# Tuning a helical minibinder against a SnoaL-like protein

The target, a SnoaL-like domain-containing protein from Actinomycetes: MLPRPNELLARYVALWNETDAQRRRDMVHALYAPDCTYVFYRKDPIRGHAALLEQLAYTHQVYGPMGYEFRSSNNATGHHDVVRFNWVMVSAASGEMEMSGQDIVVLAEDGRIQADYQFHDRMPSSFVYNDGYEEHGVAVRAAQPRRTGVAGP

The starting design, an 89-residue minibinder: MDLDEFEKELRKIKKRLKKAKKDGGDDKGRKEIFDELTEVAAKMAKFARKIRKEAEEDGNEEDREAAREARKRLAGIFKEFHEIEFELQ

Predicted structure:
Amino acid sequence: MLPRPNELLARYVALWNETDAQRRRDMVHALYAPDCTYVFYRKDPIRGHAALLEQLAYTHQVYGPMGYEFRSSNNATGHHDVVRFNWVMVSAASGEMEMSGQDIVVLAEDGRIQADYQFHDRMPSSFVYNDGYEEHGVAVRAAQPRRTGVAGP
Amino acid sequence: MDLDEFEKELRKIKKRLKKAKKDGGDDKGRKEIFDELTEVAAKMAKFARKIRKEAEEDGNEEDREAAREARKRLAGIFKEFHEIEFELQ
């Protein structure tokens, strides 16, 4: 049985926020198929857990010192063995959005990610990522990150 | 490397990417641009770690404010970095 889309997205975001290398390894083994591929702009596809873990470590090296974190857009949806979702990267201190993107993932029969195709959005200075749908012909704005000091996914 | 140099390097990379896209650049050219961008990001991250550590070690308000302002400027430079990432797609 395939995972619920937003539960998959929550696990995905938790992985990309995990700062401990051993916990990341355990999460990758649980979330990604052993022969997975991870594909993003103009780099050769990353294949397998070891290469994916290297990319995760690099992301933390770059963004960790800035206090940037990933948040779920809570907008995952899927059909067949494909799930699509968005995420945002925010400054943990200010809540400002620094980047956002979309992933399209293909699931293996056991529900782990077999392939992950990622795109980054254009930098959203005034962009509010819309994870809502039109309601009665009127666009509904997506919820903003909370300001209560609760961090992370 | 310092904040002015990061901005200069990103402008150079942005120009090369714009020219490569206009000239119908191939995947090899885009990979080289990606590798350069990756190296600049690593240096920016090292700088961010340095200013964070210096603010914690010195502890006076003047140094903490200077570190906060440097981090604000570096955040702006990261936004330019992300614009280049988008254009690299």

The site on the target included a helical stretch bearing Tyr58, Gln61, Val62, Tyr63, Pro65 and Met66, strand residues Glu98 and Met99, and loops around Tyr41 and Arg122. The binder met it with its second and third helices.

All structures and binding outcomes here were computed, not measured. Each step made one or two substitutions in the template, meaning the best design so far, and was compared with it.

## 1. Thr38 to Glu

The binder's Thr38 lay against target Tyr58 and hydrogen-bonded to it through the backbone. Glutamate here was predicted to be neutral, so the template stayed. Glu38 kept the packing and formed a salt bridge with target Lys43, while binder Lys79 gained one with Glu96. Such pairs may add little when water competes for the charges.

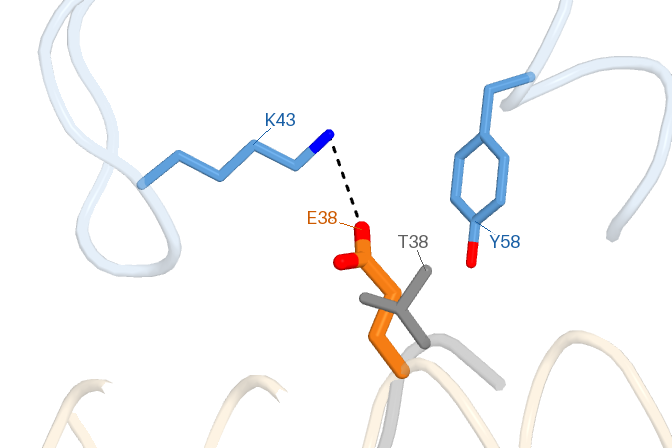
Thr38 to Glu beside Lys43 and Tyr58, with the old side chain gray, the new one orange and target residues blue. The close-ups each come from a single predicted structure, whose polar contacts are dashed; the text counts only contacts that most of the models share.

## 2. Lys79 to Arg, Glu85 to Leu

On the third helix, Lys79 paired with target Glu98 and touched Met123, while Glu85 packed against and hydrogen-bonded to target Tyr41. The variant scored far below the template and was dropped. It had no reliable bound pose, leaving no contacts to explain the result or assign blame.

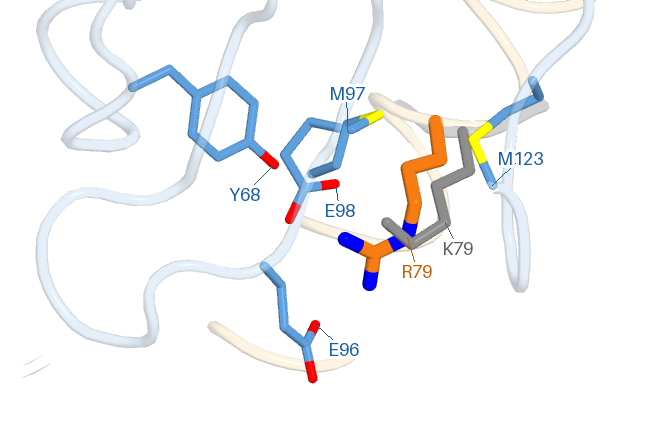
Lys79 to Arg, overlaid on the template's pose near target Glu96, Glu98 and Met123.

## 3. Lys79 to Glu, Glu83 to Ala

This step reversed the charge facing target Glu98 and trimmed Glu83, which grazed target Met123. Predicted affinity fell sharply, and the pair was discarded. No dependable pose emerged. Repulsion between Glu79 and the target's glutamates is plausible, although Ala83 may have contributed.

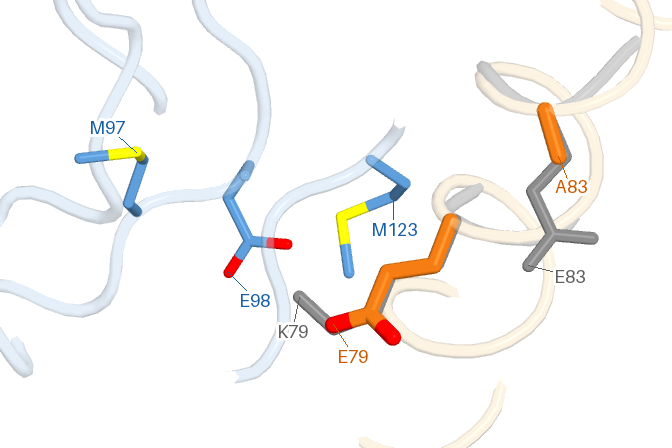
Lys79 to Glu and Glu83 to Ala, overlaid on the template's pose near target Glu98 and Met123.

## 4. Ala42 to Leu

The binder's Ala42, on the second helix, only just reached target Tyr58. Leucine was computed to be favorable, and this design became the template. Leu42 packed against both Tyr58 and Gln61, probably covering surface that alanine was too short to bury.

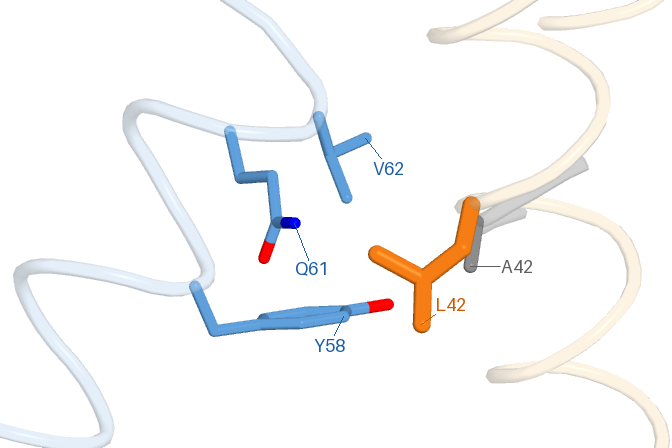
Ala42 to Leu beside target Tyr58, Gln61 and Val62.

## 5. Phe34 to Leu, Ala45 to Met

Phe34 rested on the target's Tyr41 and Lys43, and Ala45 on its Val62. Together the substitutions were predicted to be strongly deleterious and were rejected. The complex could not be modelled with confidence. Methionine may have crowded the target helix, but this pair alone could not establish that.

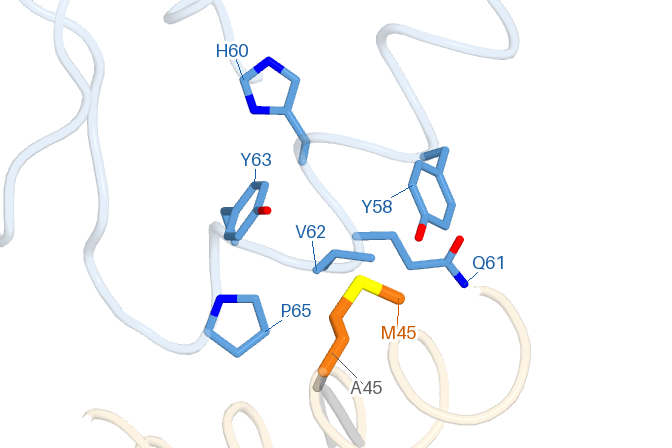
Ala45 to Met, overlaid on the template's pose near target Gln61, Val62 and Pro65.

## 6. Thr38 to Ile, Arg52 to Gln

Thr38 packed against target Tyr58, and Arg52 brushed target Pro65. The variant ranked worse, leaving the template in place. Both new residues made much the same contacts as the old, so the contacts did not explain the decline.

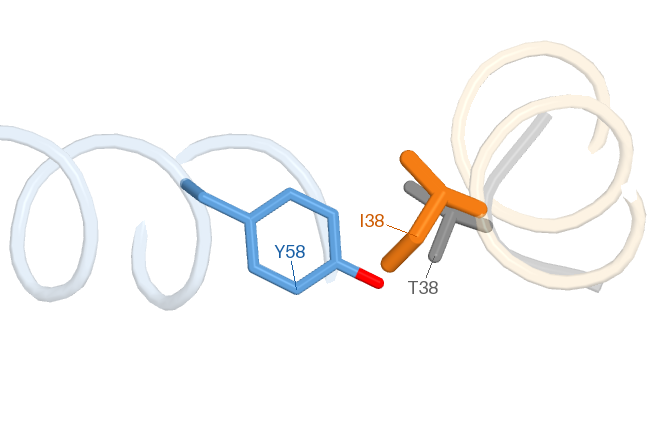
Thr38 to Ile beside target Tyr58.

## 7. Arg71 to Ile

Arg71, on the third helix, made glancing contact with target Pro65 and Met66. Isoleucine scored level with the template and was not kept. It only skimmed Met66, probably too lightly for its hydrophobicity to pay off.

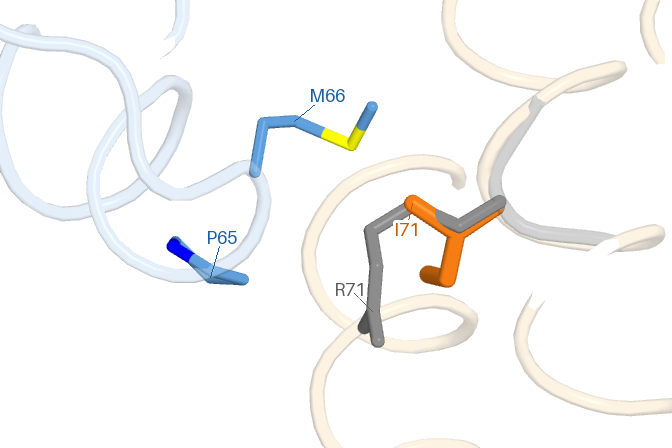
Arg71 to Ile near target Pro65 and Met66.

## 8. Phe34 to Leu

Here Phe34, the binder's contact with target Tyr41 and Lys43, was replaced on its own. Predicted affinity hardly moved, and the template stood. Leu34 packed on Tyr41 and Arg42 of the target, and binder Arg30 gained a hydrogen bond to the Tyr41 backbone. The aromatic ring seemed dispensable, which pointed to Met45 as the trouble in step 5.

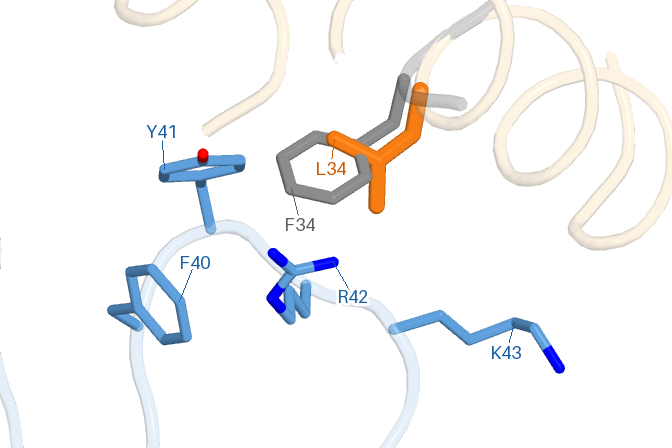
Phe34 to Leu beside target Phe40, Tyr41, Arg42 and Lys43.

## 9. Ala48 to Ile, Lys79 to Gln

Ala48 sat against target Pro65, and Lys79 held its salt bridge to target Glu98. This combination was computed to be highly unfavorable and was set aside. Ile48 reached Met66 as well as Pro65, and binder Arg52 settled onto Pro65, but Gln79 scarcely met Glu98. Losing the positive charge was a likely cost, though the bulkier Ile48 could not be cleared.

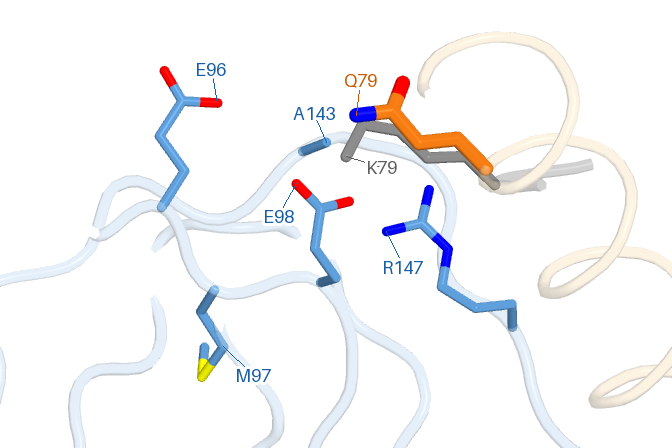
Lys79 to Gln near target Glu96, Met97 and Glu98.

## 10. Ala45 to Leu

Ala45, whose methyl group touched target Val62, was the only residue changed. The variant ranked far worse and was abandoned. As with methionine, no convincing pose was found. Binder and target apparently approach too closely here to admit a large side chain.

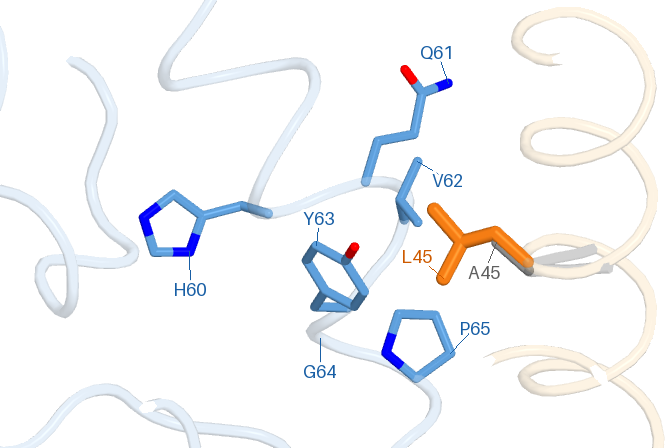
Ala45 to Leu, overlaid on the template's pose near target Gln61, Val62 and Pro65.

## 11. Thr38 to Tyr, Phe78 to Val

Thr38 contacted target Tyr58, while Phe78 spanned target Val62, Tyr63 and Met66. Predicted affinity fell, so neither substitution was retained. Tyr38 still met Tyr58, but Val78 reached only Met66. The binder's Met44 and Ala48 picked up contact with Met66 as its Leu74 lost it. Valine probably underfilled this hydrophobic patch, although its effect was not separated from that of Tyr38.

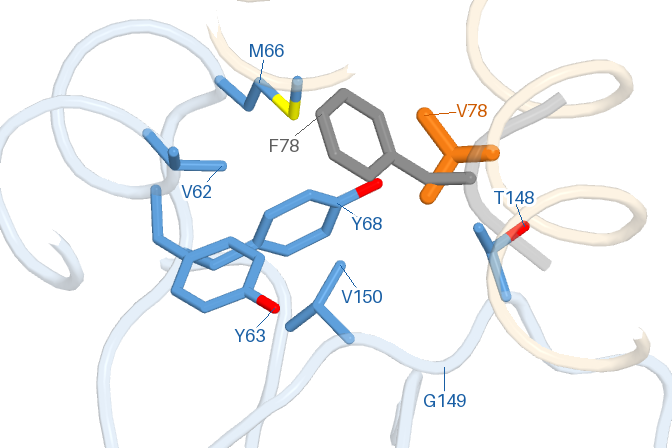
Phe78 to Val near target Val62, Tyr63 and Met66.

## 12. Ala45 to Gly, Lys79 to Arg

This step removed the methyl group against target Val62 and replaced the lysine paired with target Glu98. The design scored above the template and took its place. Gly45 lightly touched Gln61, Val62 and Pro65, binder Ala48 gained contact with Met66, and Arg79 bridged both Glu96 and Glu98. Glycine may have eased a tight fit while arginine's broad charged group served two acids. Neither could be credited alone, and step 2 showed that Arg79 did not suit every combination.

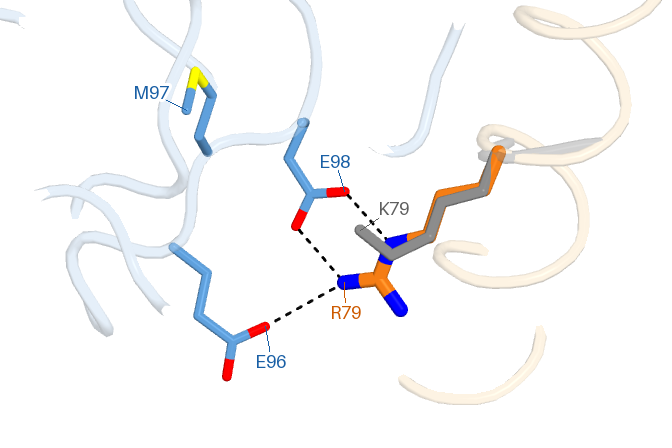
Lys79 to Arg beside target Glu96, Met97 and Glu98.

## 13. Phe81 to Tyr

The binder's Phe81 made only faint contact with target Tyr63. Adding a hydroxyl was predicted to be neutral, and phenylalanine stayed. Tyr81 grazed Tyr58 and Tyr63 with no hydrogen bond to the target, so it seemed to offer little. Binder Gln89 also lost its packing on Phe119.

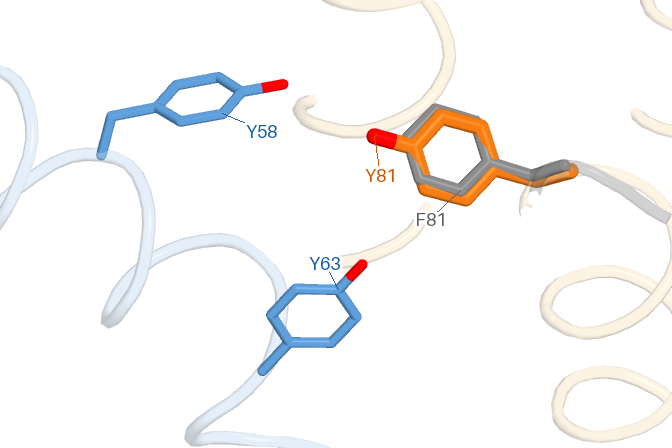
Phe81 to Tyr near target Tyr58 and Tyr63.

## 14. Phe86 to Gln, Glu87 to Tyr

Near the binder's C-terminus, Phe86 lay on target Asp121 and Arg122, and Glu87 formed a salt bridge with Arg122. The pair ranked worse and was not carried forward. Gln86 still touched Arg122 and hydrogen-bonded to the Asp121 backbone, but Tyr87 found no stable partner. Target Arg42 also traded binder Asp27 and Arg30 for Phe34 and Glu85. Losing the ring, the bridge to Arg122 or both may have been responsible.

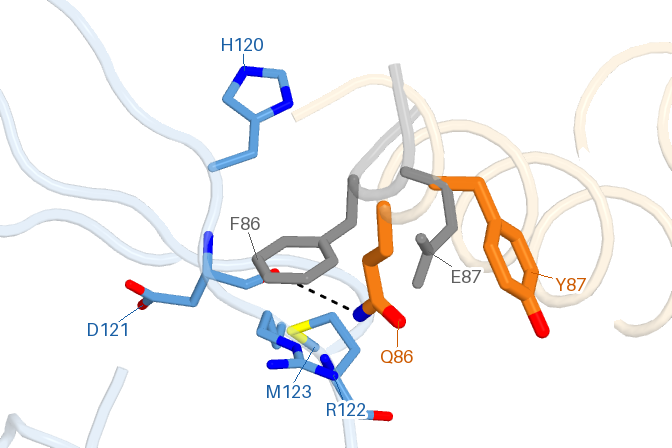
Phe86 to Gln and Glu87 to Tyr near target Asp121, Arg122 and Met123.

## 15. Ala41 to Met, Glu85 to Leu

The binder's Ala41 touched target Val62, and Glu85 packed against and hydrogen-bonded to target Tyr41. The pair was predicted to be beneficial and became the template. Met41 extended to Tyr63 as well as Val62, Leu85 packed on Tyr41 without the hydrogen bond, and binder His82 and Glu83 gained packing on Met123. Greater hydrophobic burial was the likely reason, with the credit undivided. Arg79 and Leu85 had fared badly together in step 2, so their value apparently depended on the changes in the second helix.

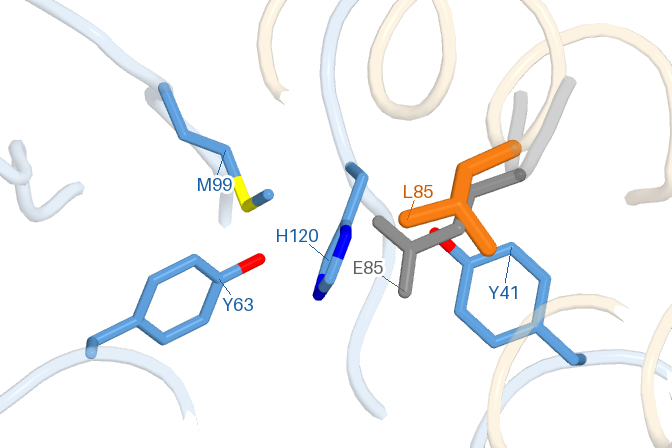
Glu85 to Leu near target Tyr41, Tyr63, Met99 and His120.

## The final design

The best design carried Met41, Leu42, Gly45, Arg79 and Leu85. It ranked far better than the start, with a confidently predicted interface.

Its sequence: MDLDEFEKELRKIKKRLKKAKKDGGDDKGRKEIFDELTEVMLKMGKFARKIRKEAEEDGNEEDREAAREARKRLAGIFREFHEILFELQ

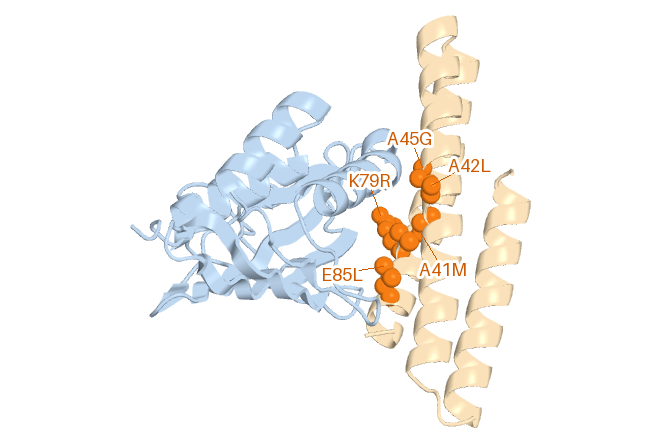
The final complex, with the target pale blue, the binder pale orange and side chains that differ from the start as orange spheres.

## What the target wants

The predictions favored hydrophobic cover for the target's Tyr58, Val62, Tyr63 and Met66, supplied by binder Met41, Leu42 and Phe78. Of these, only Leu42 had a benefit shown in isolation. Position 45 needed to stay small, as alanine or glycine.

Target Tyr41 accepted phenylalanine or leucine at binder position 34, and Leu85 in the final context. Position 79 appeared to need a positive charge facing Glu96 and Glu98. The best design also retained His82, never varied, hydrogen-bonded to target Tyr63 and the Glu98 backbone, along with Phe86 and Glu87 against Arg122.

The predictions argued against bulk at 45 and, less directly, against an acidic or uncharged residue at 79, shrinking Phe78, or replacing Phe86 and Glu87 together. The substitutions tried at 38, 71 and 81 offered no predicted gain.